The target is a Rieske domain-containing protein from Mycoplasmatota.

Target sequence: MLNYVMEYSELVKSFKKIVEIDGHKILVVLLADQVYAIHDRCTHLGASLSKGTLEDKSVTCKSHGAKFDLQSGEVLDKAHVGFIKMPTKKTVTYQTKVENGKVYIEL

Starting nanobody, numbered sequentially along the chain: DVQLVESGGGLVQAGGSLRLSCAASGFTFSGQTMYWGRQAPGKGREWVSGISKNSRYAAYASSVKGRFTISRDNAKNTLYLQMNNLKPEDTALYYCAKQGRIDAEEDDPAKHLYWGQGTQVTVSS

Structure prediction before any mutation:
């Protein structure tokens, strides 16, 4: 089901927004003119990914550096302290659509 | 190397027009949302306008809406800003920009941009 989120022009300016749809907190981002939607909580310890670094189709969690692909949710780098890697599960992503200047997310 | 080189600035009387250009290299220009920003004397950099990769969507700061028009030519890797009905408060160093790294602790959207070298626009009364 498509869910209206925001005007595309707002996302062009702000680059990111957290939305809640049916109890899911979803981070919506614009990177390189592509809209991505990812579950907001890091799978390692639940930190908000909106507080992480967004770059190169990825988000890096602020806490222990877990890195996720924004399209697939796959783990690009596990949570770590120095050289010690910790178990890190992939996360959920959502399909997005931009139509008539409006951003939608499909649940 | 990402390079953004602005040109077309100058001195113009209030009510006048200028067209700024930005030559882009070192990245896939046609795949990026592109931006104009400006920095007035004694102030921080501010966002002015943005345009999607296919020119389908554009956004403007309220202070310039209706007077400025952003455009791009993807075949020439060039971004433009047409500035009409210029006012003294438009006096600033104007920068072309692309999205850079987005840091969580920064709320100012302008600080998430990779900025060019700038071209000076001076509007006399």
């Amino acid at each position: 089901m498509l869910n209206y989120v925001m005007e595309y022009s707002e996302l062009v300016k702000s680059f990111k927004k957290i939305v809640e749809i049916d109890g899911h907190k979803i981070l919506v981002v614009l990177l390189a003119d592509q809209v991505y939607a990812i579950h907001d909580r890091c799978t390692h310890l639940g930190a908000s990914l909106s507080k992480g670094t967004l770059e190169d189709k990825s988000v890096t969690c602020k806490s222990h550096g877990a890195k996720f692909d924004l399209q697939s949710g796959e783990v690009l780098d596990k949570a770590h302290v120095g050289f010690i890697k910790m178990p890190t599960k992939k996360t959920v992503t959502y399909q997005t659509k931009v139509e008539n200047g409006k951003v939608y997310i499909e649940l | 190397d990402v390079q953004l080189v602005e040109s077309g600035g100058g001195l113009v009387q209030a009510g006048g027009s200028l067209r700024l250009s930005c030559a882009a290299s070192g990245f896939t220009f046609s795949g990026q949302t592109m931006y104009w920003g400006r920095q007035a004397p004694g102030k921080g950099r501010e966002w002015v306008s943005g345009i999607s990769k296919n020119s389908r969507y554009a956004a403007y700061a309220s202070s310039v809406k209706g007077r400025f028009t952003i455009s791009r030519d993807n075949a020439k890797n060039t971004l433009y800003l047409q500035m009409n009905n210029l006012k003294p408060e438009d006096t600033a160093l104007y920068y072309c920009a692309k999205q850079g790294r987005i840091d969580a602790e920064e709320d100012d959207p302008a600080k998430h941009l990779y900025w060019g070298q700038g071209t000076q626009v001076t509007v006399s009364s």

All structures and binding effects here come from model predictions, so experiments might tell a different story.

The first step, Gln32Tyr in the nanobody's CDR1, is predicted to diminish binding. The glutamine rests against the target's Ala32, while the tyrosine variant cannot be placed on the target with confidence. A rigid ring may suit this spot less well than a flexible side chain. The starting sequence remains the working design.

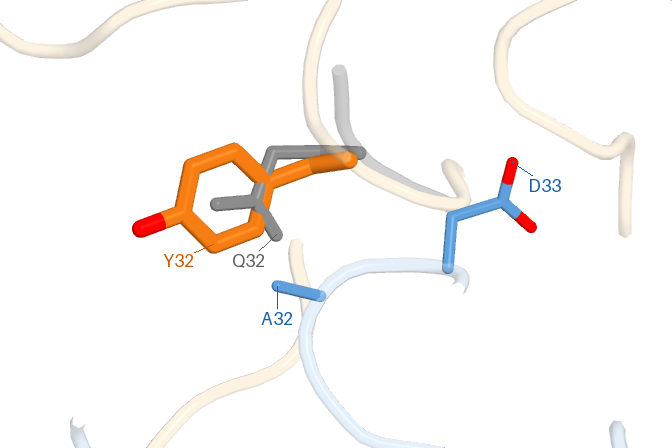
Gln32Tyr beside target Ala32 and Asp33, with the old side chain in gray, the new one in orange and target residues in blue. The close-ups each come from a single predicted structure, whose polar contacts are dashed; only those that persist from model to model count as bonds in the text.

Next, Gly31Met in CDR1 comes with Gln99Ile and Ile102Ser in CDR3, and the trio scores below the working design. Binder Gly31 hardly reaches the target, but Gln99 hydrogen-bonds to the backbone of target Leu30 and Ala32, and Ile102 lies against target Phe15, Lys16 and Leu54. No reliable pose emerges. Losing a polar group at 99 or hydrophobic bulk at 102 could each be responsible.

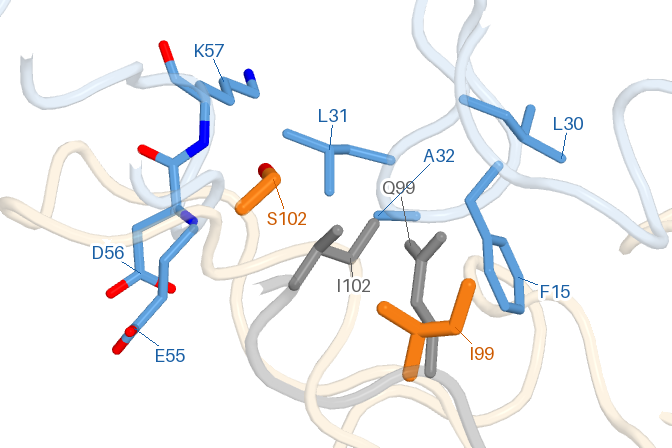
Ile102Ser and Gln99Ile, overlaid on the working design's pose, with target residues including Phe15, Leu30 and Ala32.

With Lys53Tyr in CDR2, the nanobody is predicted to bind more weakly. The lysine lies against the target's Asp33 and hydrogen-bonds to it through its backbone. Tyrosine's contacts are uncertain, but removing a positive charge beside an acidic residue is a plausible cost.

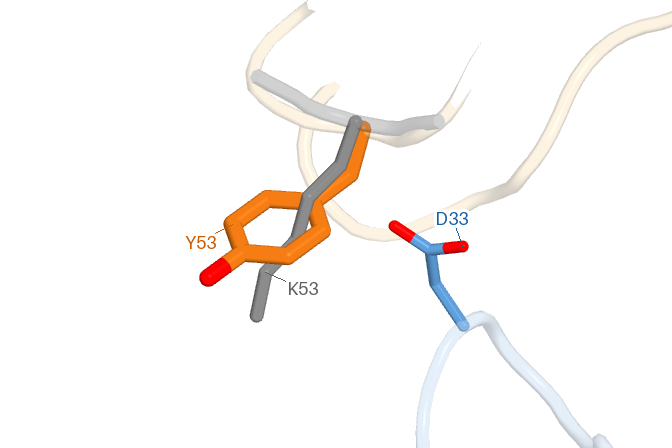
Lys53Tyr next to the target's Asp33.

Combining Thr33Val, Gln99Asp and Ile102Leu is predicted to diminish binding. In CDR1, valine lacks the hydroxyl that lets Thr33 hydrogen-bond to target Asp33. In CDR3, aspartate has less reach toward the target backbone than glutamine, and leucine reshapes the side chain facing target Phe15 and Leu54. Without a trustworthy model of the complex, these effects cannot be separated.

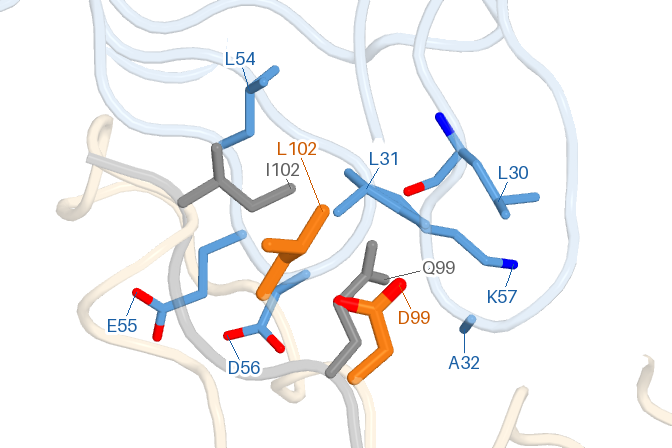
Ile102Leu and Gln99Asp, superimposed on the working design's pose, with target residues including Leu30, Ala32 and Leu54.

Leu113Lys, late in CDR3, scores below the working design. The leucine touches the target's Phe15, an aromatic ring that several binder side chains gather around. The variant's placement is unresolved, though a charged group is probably a poor partner for that nonpolar surface.

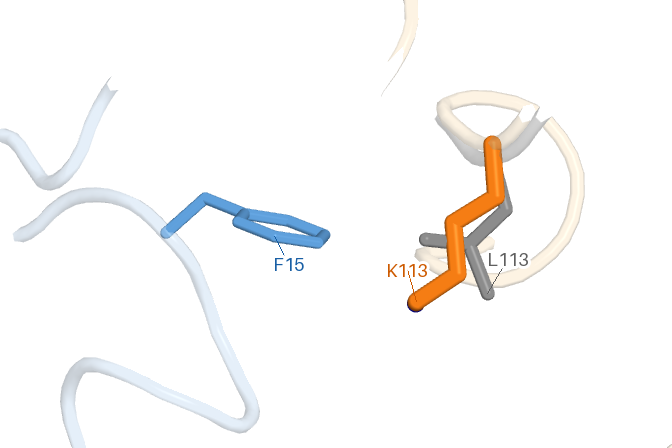
Leu113Lys and the target's Phe15.

Thr33His, Tyr57Ser and Arg101Asn alter one residue in each CDR, giving a nanobody predicted to bind more weakly. Binder Thr33 bonds to target Asp33, Tyr57 covers target Tyr8, Val98 and Gly101, and Arg101 runs along target Thr53 and Glu55. The new contacts cannot be read reliably. Crowding at 33 is one possibility, and lost surface at 57 and 101 is another.

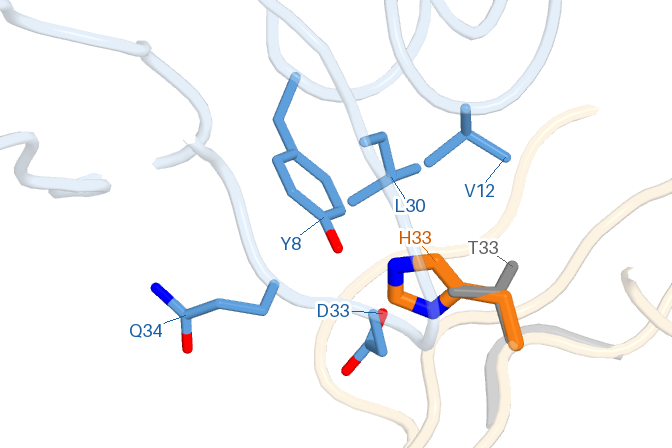
Thr33His, laid onto the working design's pose, with target residues including Tyr8, Val12 and Asp33.

The step combining Lys53Arg, Tyr57His and Ile102Val scores about level with the working design and is not carried forward. Arginine keeps the lysine's contacts and adds a salt bridge to target Asp33 and a hydrogen bond to target Gln34. Histidine still meets the target's Tyr8 and Val98 but misses its Gly101. Valine holds on to target Leu54, backbone bond included, while giving up Phe15 and Lys16. Nearby, binder Arg101 loses touch with target Glu55, and binder Ala104 loses its backbone bond to target Gly52. The gains and losses may simply cancel.

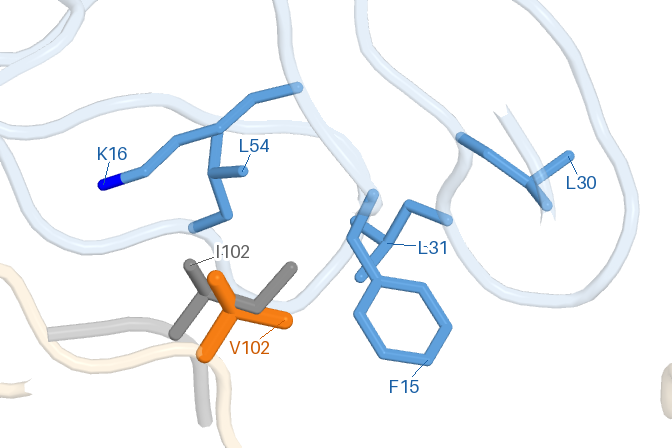
Ile102Val among target residues including Phe15, Lys16 and Leu54.

On its own, Arg101Tyr in CDR3 is predicted to diminish binding. Arginine lies along the target's Thr53 and Glu55, and no dependable binding arrangement is found for tyrosine. Both this substitution and the earlier asparagine remove a positive charge near Glu55, which suggests that the charge is useful.

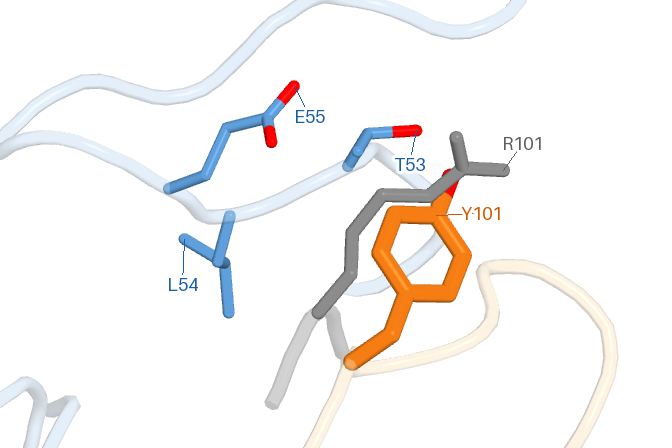
Arg101Tyr beside target Thr53, Leu54 and Glu55.

A nanobody carrying Ile102Trp scores below the working design. The isoleucine fits among target Phe15, Lys16 and Leu54 while its backbone pairs with that of Leu54. Tryptophan may be too large to allow that pairing, although the modelled complex is too uncertain to show it.

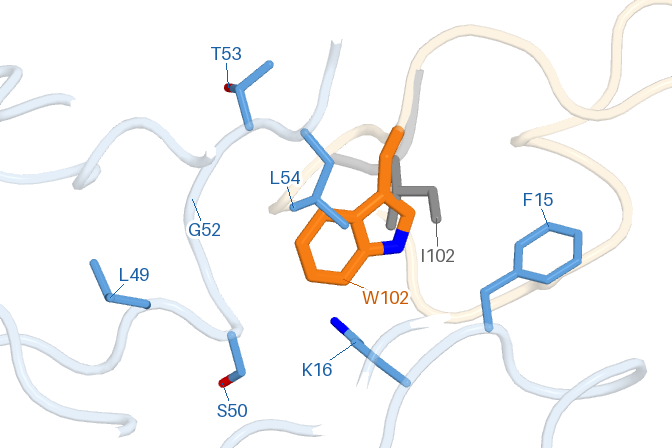
Ile102Trp with target Phe15, Lys16, Leu54 and their neighbors.

Together, the CDR3 substitutions Gln99Trp, Ala104Asp and Glu105Tyr are predicted to diminish binding. They remove the amide that bonds to the backbone of target Leu30 and Ala32, put a charge where alanine meets target Lys51 and Gly52, and take away the salt bridge partner of target Lys62. The variant has no clear docking position, and any of these changes could contribute.

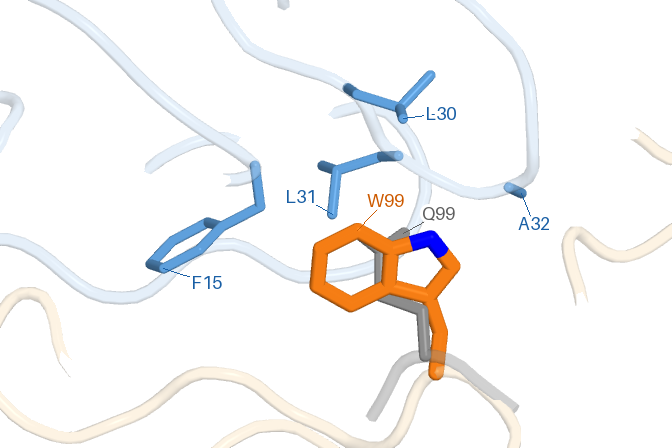
Gln99Trp near target Phe15, Leu30, Leu31 and Ala32.

With Ala104Leu in CDR3, the nanobody is predicted to bind far more tightly, and this variant becomes the working design. Alanine touches only target Lys51 and Gly52. Leucine keeps the backbone pairing with Gly52, spreads across the target's Lys16, Ser50, Gly52 and Leu54, and gains a hydrogen bond from its own backbone to Lys16. Elsewhere, binder Glu105 now leans on target Lys51 and binder Asp107 forms a salt bridge with target Lys16, although binder Arg101 no longer nestles against target Glu55. The likely explanation is that leucine fills a partly hydrophobic recess that a methyl group leaves open.

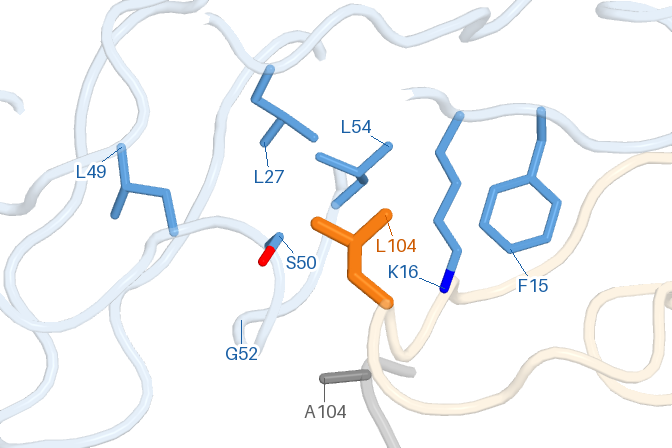
Ala104Leu with target residues including Lys16, Ser50, Gly52 and Leu54.

Made alone on this background, Thr33Val leaves predicted binding essentially unchanged. The hydrogen bond to target Asp33 gives way to simple contact with that residue, and binder Ser52 comes up against target Tyr8. Valine is close to threonine in shape, and the hydroxyl appears dispensable. The working design keeps its threonine at this step.

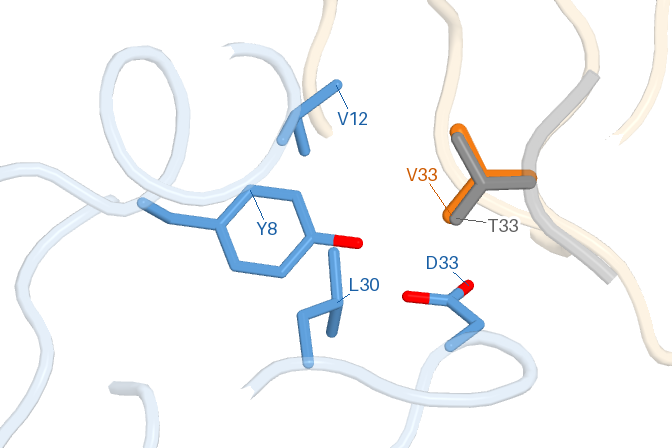
Thr33Val amid target Tyr8, Val12, Leu30 and Asp33.

Thr33Val together with Gln99Glu and His112Asn is predicted to boost binding, and all three enter the working design. Valine touches both Val12 and Asp33 on the target. Glutamate keeps the contact with target Leu31 and the hydrogen bond to the backbone of Ala32, drops the bond to Leu30, and picks up Phe15, which glutamine no longer touches after Ala104Leu. Asparagine, in CDR3, meets target Phe15 as histidine does.

Beyond these sites, binder Ser52 reaches target Tyr8 and binder Leu104 reaches target Val29, while the salt bridge from binder Asp107 to target Lys16 disappears. Since Thr33Val alone makes little difference, the gain probably involves one or both CDR3 substitutions, perhaps in concert with the valine.

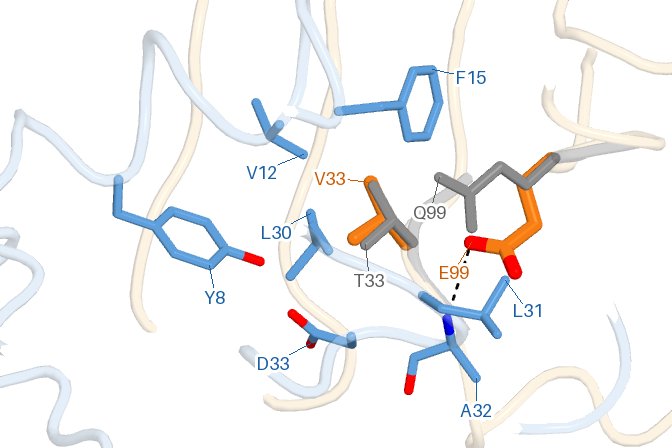
Gln99Glu and Thr33Val with target residues including Val12, Phe15, Ala32 and Asp33.

The combination of Tyr35Gln, Asp103Thr and Asn112Ser scores far below the working design. In CDR1, glutamine preserves tyrosine's hydrogen bond to the backbone of target Val12 but loses the ring's close fit against that residue. Binder position 103 only grazes target Gly52 and Thr53 either way, and serine at 112 still touches target Phe15. The missing ring is the most visible change, though the contacts do not establish why the drop is so large.

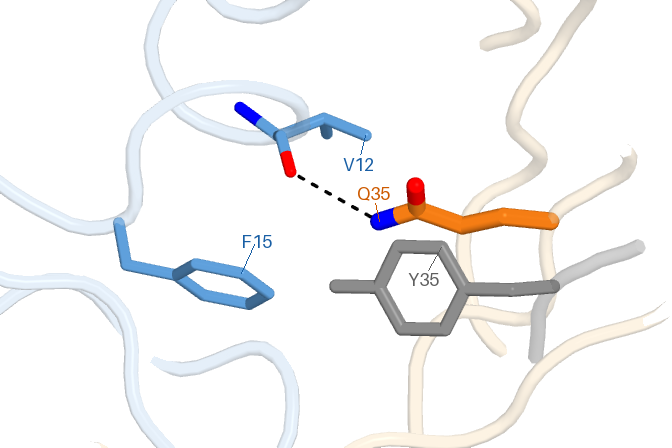
Tyr35Gln beside target Val12 and Phe15.

Ile102Leu, this time by itself, is predicted to diminish binding sharply. Leucine makes the same contacts as isoleucine, meeting target Phe15 and Leu54 and pairing with the Leu54 backbone. The losses appear elsewhere, as binder Val33 parts from target Val12 and binder Asn112 from target Phe15. Isoleucine branches right next to the backbone, as does the valine tolerated in an earlier combination, so that shape may help seat the loop and its neighbors.

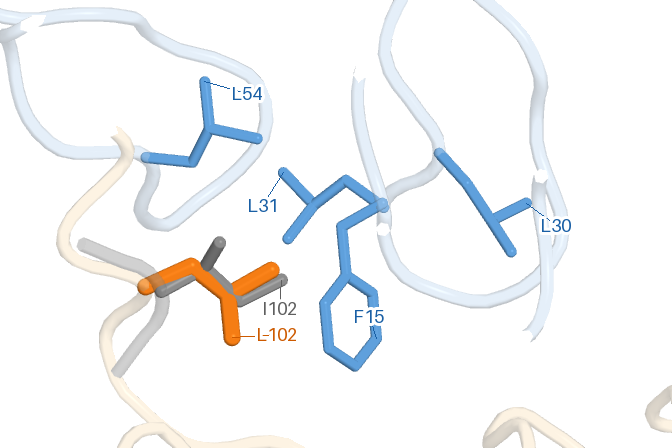
Ile102Leu with target Phe15, Leu30, Leu31 and Leu54.

When Gln32Tyr is made on the current working design, the nanobody is predicted to bind much more weakly. Glutamine's contact with target Ala32 is lost, and tyrosine finds no consistent partner in its place. The ring fares poorly on both backgrounds, but one small lost contact hardly explains the size of this effect.

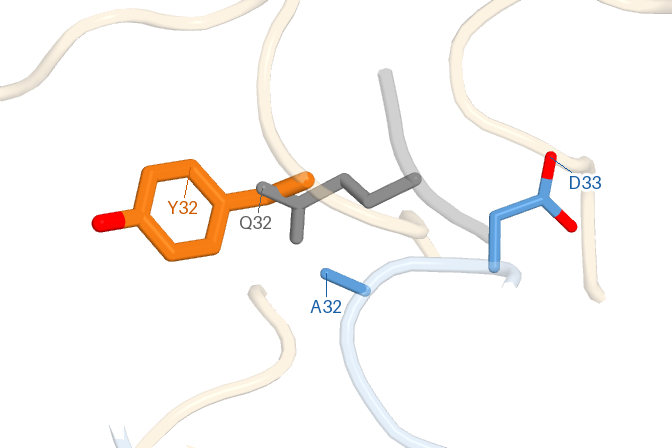
Gln32Tyr near the target's Ala32 and Asp33.

Tyr35Ile, Lys53Ser and Glu99Asp, made together, score far below the working design. Isoleucine loses both the hydrogen bond and the close contact with target Val12. Serine retains lysine's interactions with target Asp33 and adds a hydrogen bond to it. Aspartate still bonds to the backbone of target Ala32 but falls short of Phe15 and Leu31.

Other CDR3 contacts shift too: Arg101 settles against target Thr53 and Glu55, Pro109 trades target Lys13 for Phe15, and Leu104 loses target Val29. The added interactions apparently cannot offset the lost nonpolar contact, although no single substitution can be blamed.

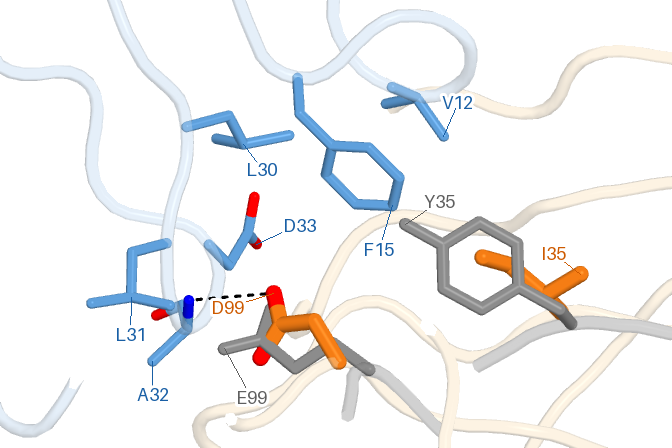
Glu99Asp and Tyr35Ile with target residues including Val12, Phe15, Leu31 and Ala32.

Ala58Glu in CDR2, with Leu104Gln and Glu105Asp in CDR3, is predicted to diminish binding greatly. Binder Ala58 only brushes target Ser9, whereas Leu104 makes broad contact around target Val29 and Leu54, and Glu105 lies against target Lys51 and forms a salt bridge with Lys62. The variant cannot be positioned with any certainty. A polar amide may be unwelcome where leucine sits, and the shorter acid may reach its lysine less easily.

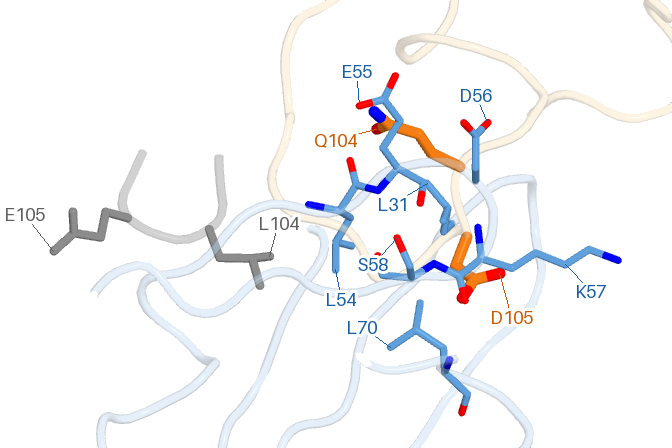
Leu104Gln and Glu105Asp, overlaid on the working design's pose, with target residues including Leu54, Glu55 and Lys57.

Gly31Glu in CDR1 scores about the same as the working design and is not kept. Both residues barely come within reach of target Ala32 and Asp33, so the added side chain probably points into solvent.

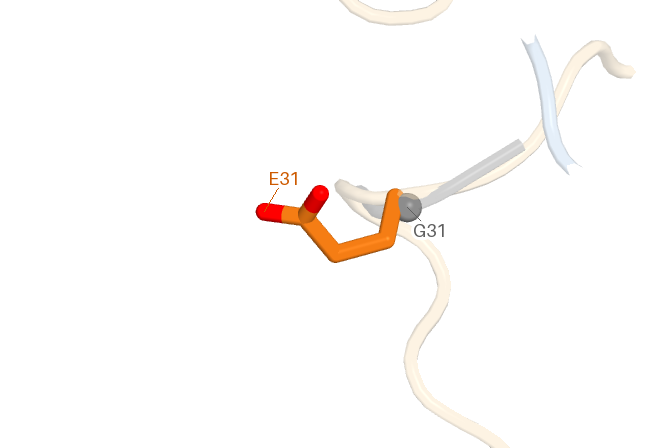
Gly31Glu, with no target residue close enough to be drawn.

The best design overall carries Thr33Val, Gln99Glu, Ala104Leu and His112Asn. It is predicted to bind far more tightly than the starting nanobody, and its interface is modelled with confidence.

Final sequence: DVQLVESGGGLVQAGGSLRLSCAASGFTFSGQVMYWGRQAPGKGREWVSGISKNSRYAAYASSVKGRFTISRDNAKNTLYLQMNNLKPEDTALYYCAKEGRIDLEEDDPAKNLYWGQGTQVTVSS

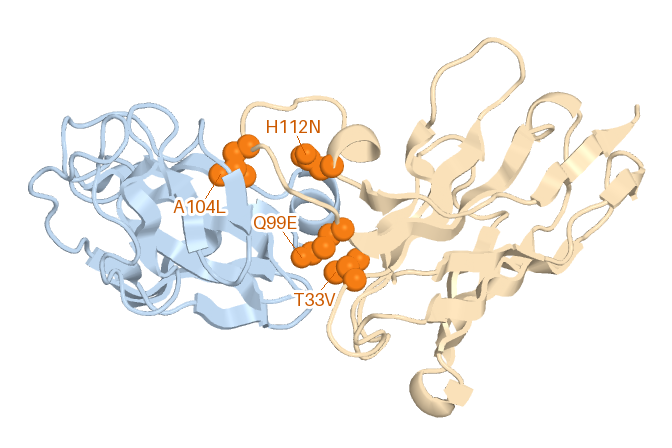
The whole final complex, with the target in pale blue, the nanobody in pale orange and the side chains that differ from the start as orange spheres.

Against this target, the predictions favor a CDR3 that pairs its backbone with target Gly52 and Leu54 and fills the adjoining surface with well-shaped hydrophobic side chains. Leucine at binder position 104 is the clearest gain. Position 102 is best served by isoleucine: leucine and tryptophan each diminish predicted binding, and valine is tolerated in the one combination tried. Around target Phe15 and Leu31, the favored design has glutamate at 99 and asparagine at 112, though their support comes only from a combined step. Every combination with aspartate, isoleucine or tryptophan at 99 scores lower, as does lysine alone at 113.

The predictions also favor complementary charges, with binder Arg101 facing target Glu55, binder Glu105 facing target Lys62, and lysine or perhaps arginine at binder position 53 beside target Asp33. The binder's Tyr35 and Tyr57, which cover target Val12 and Tyr8 respectively, look worth keeping, although neither is tested alone. In CDR1, position 33 accepts a small branched residue and position 31 tolerates glutamate, while position 32 prefers glutamine to tyrosine. The main things to avoid are new aromatic rings at binder positions 32, 53, 101 and 102, and substitutions that keep a hydrogen bond while giving up the nonpolar contact around it.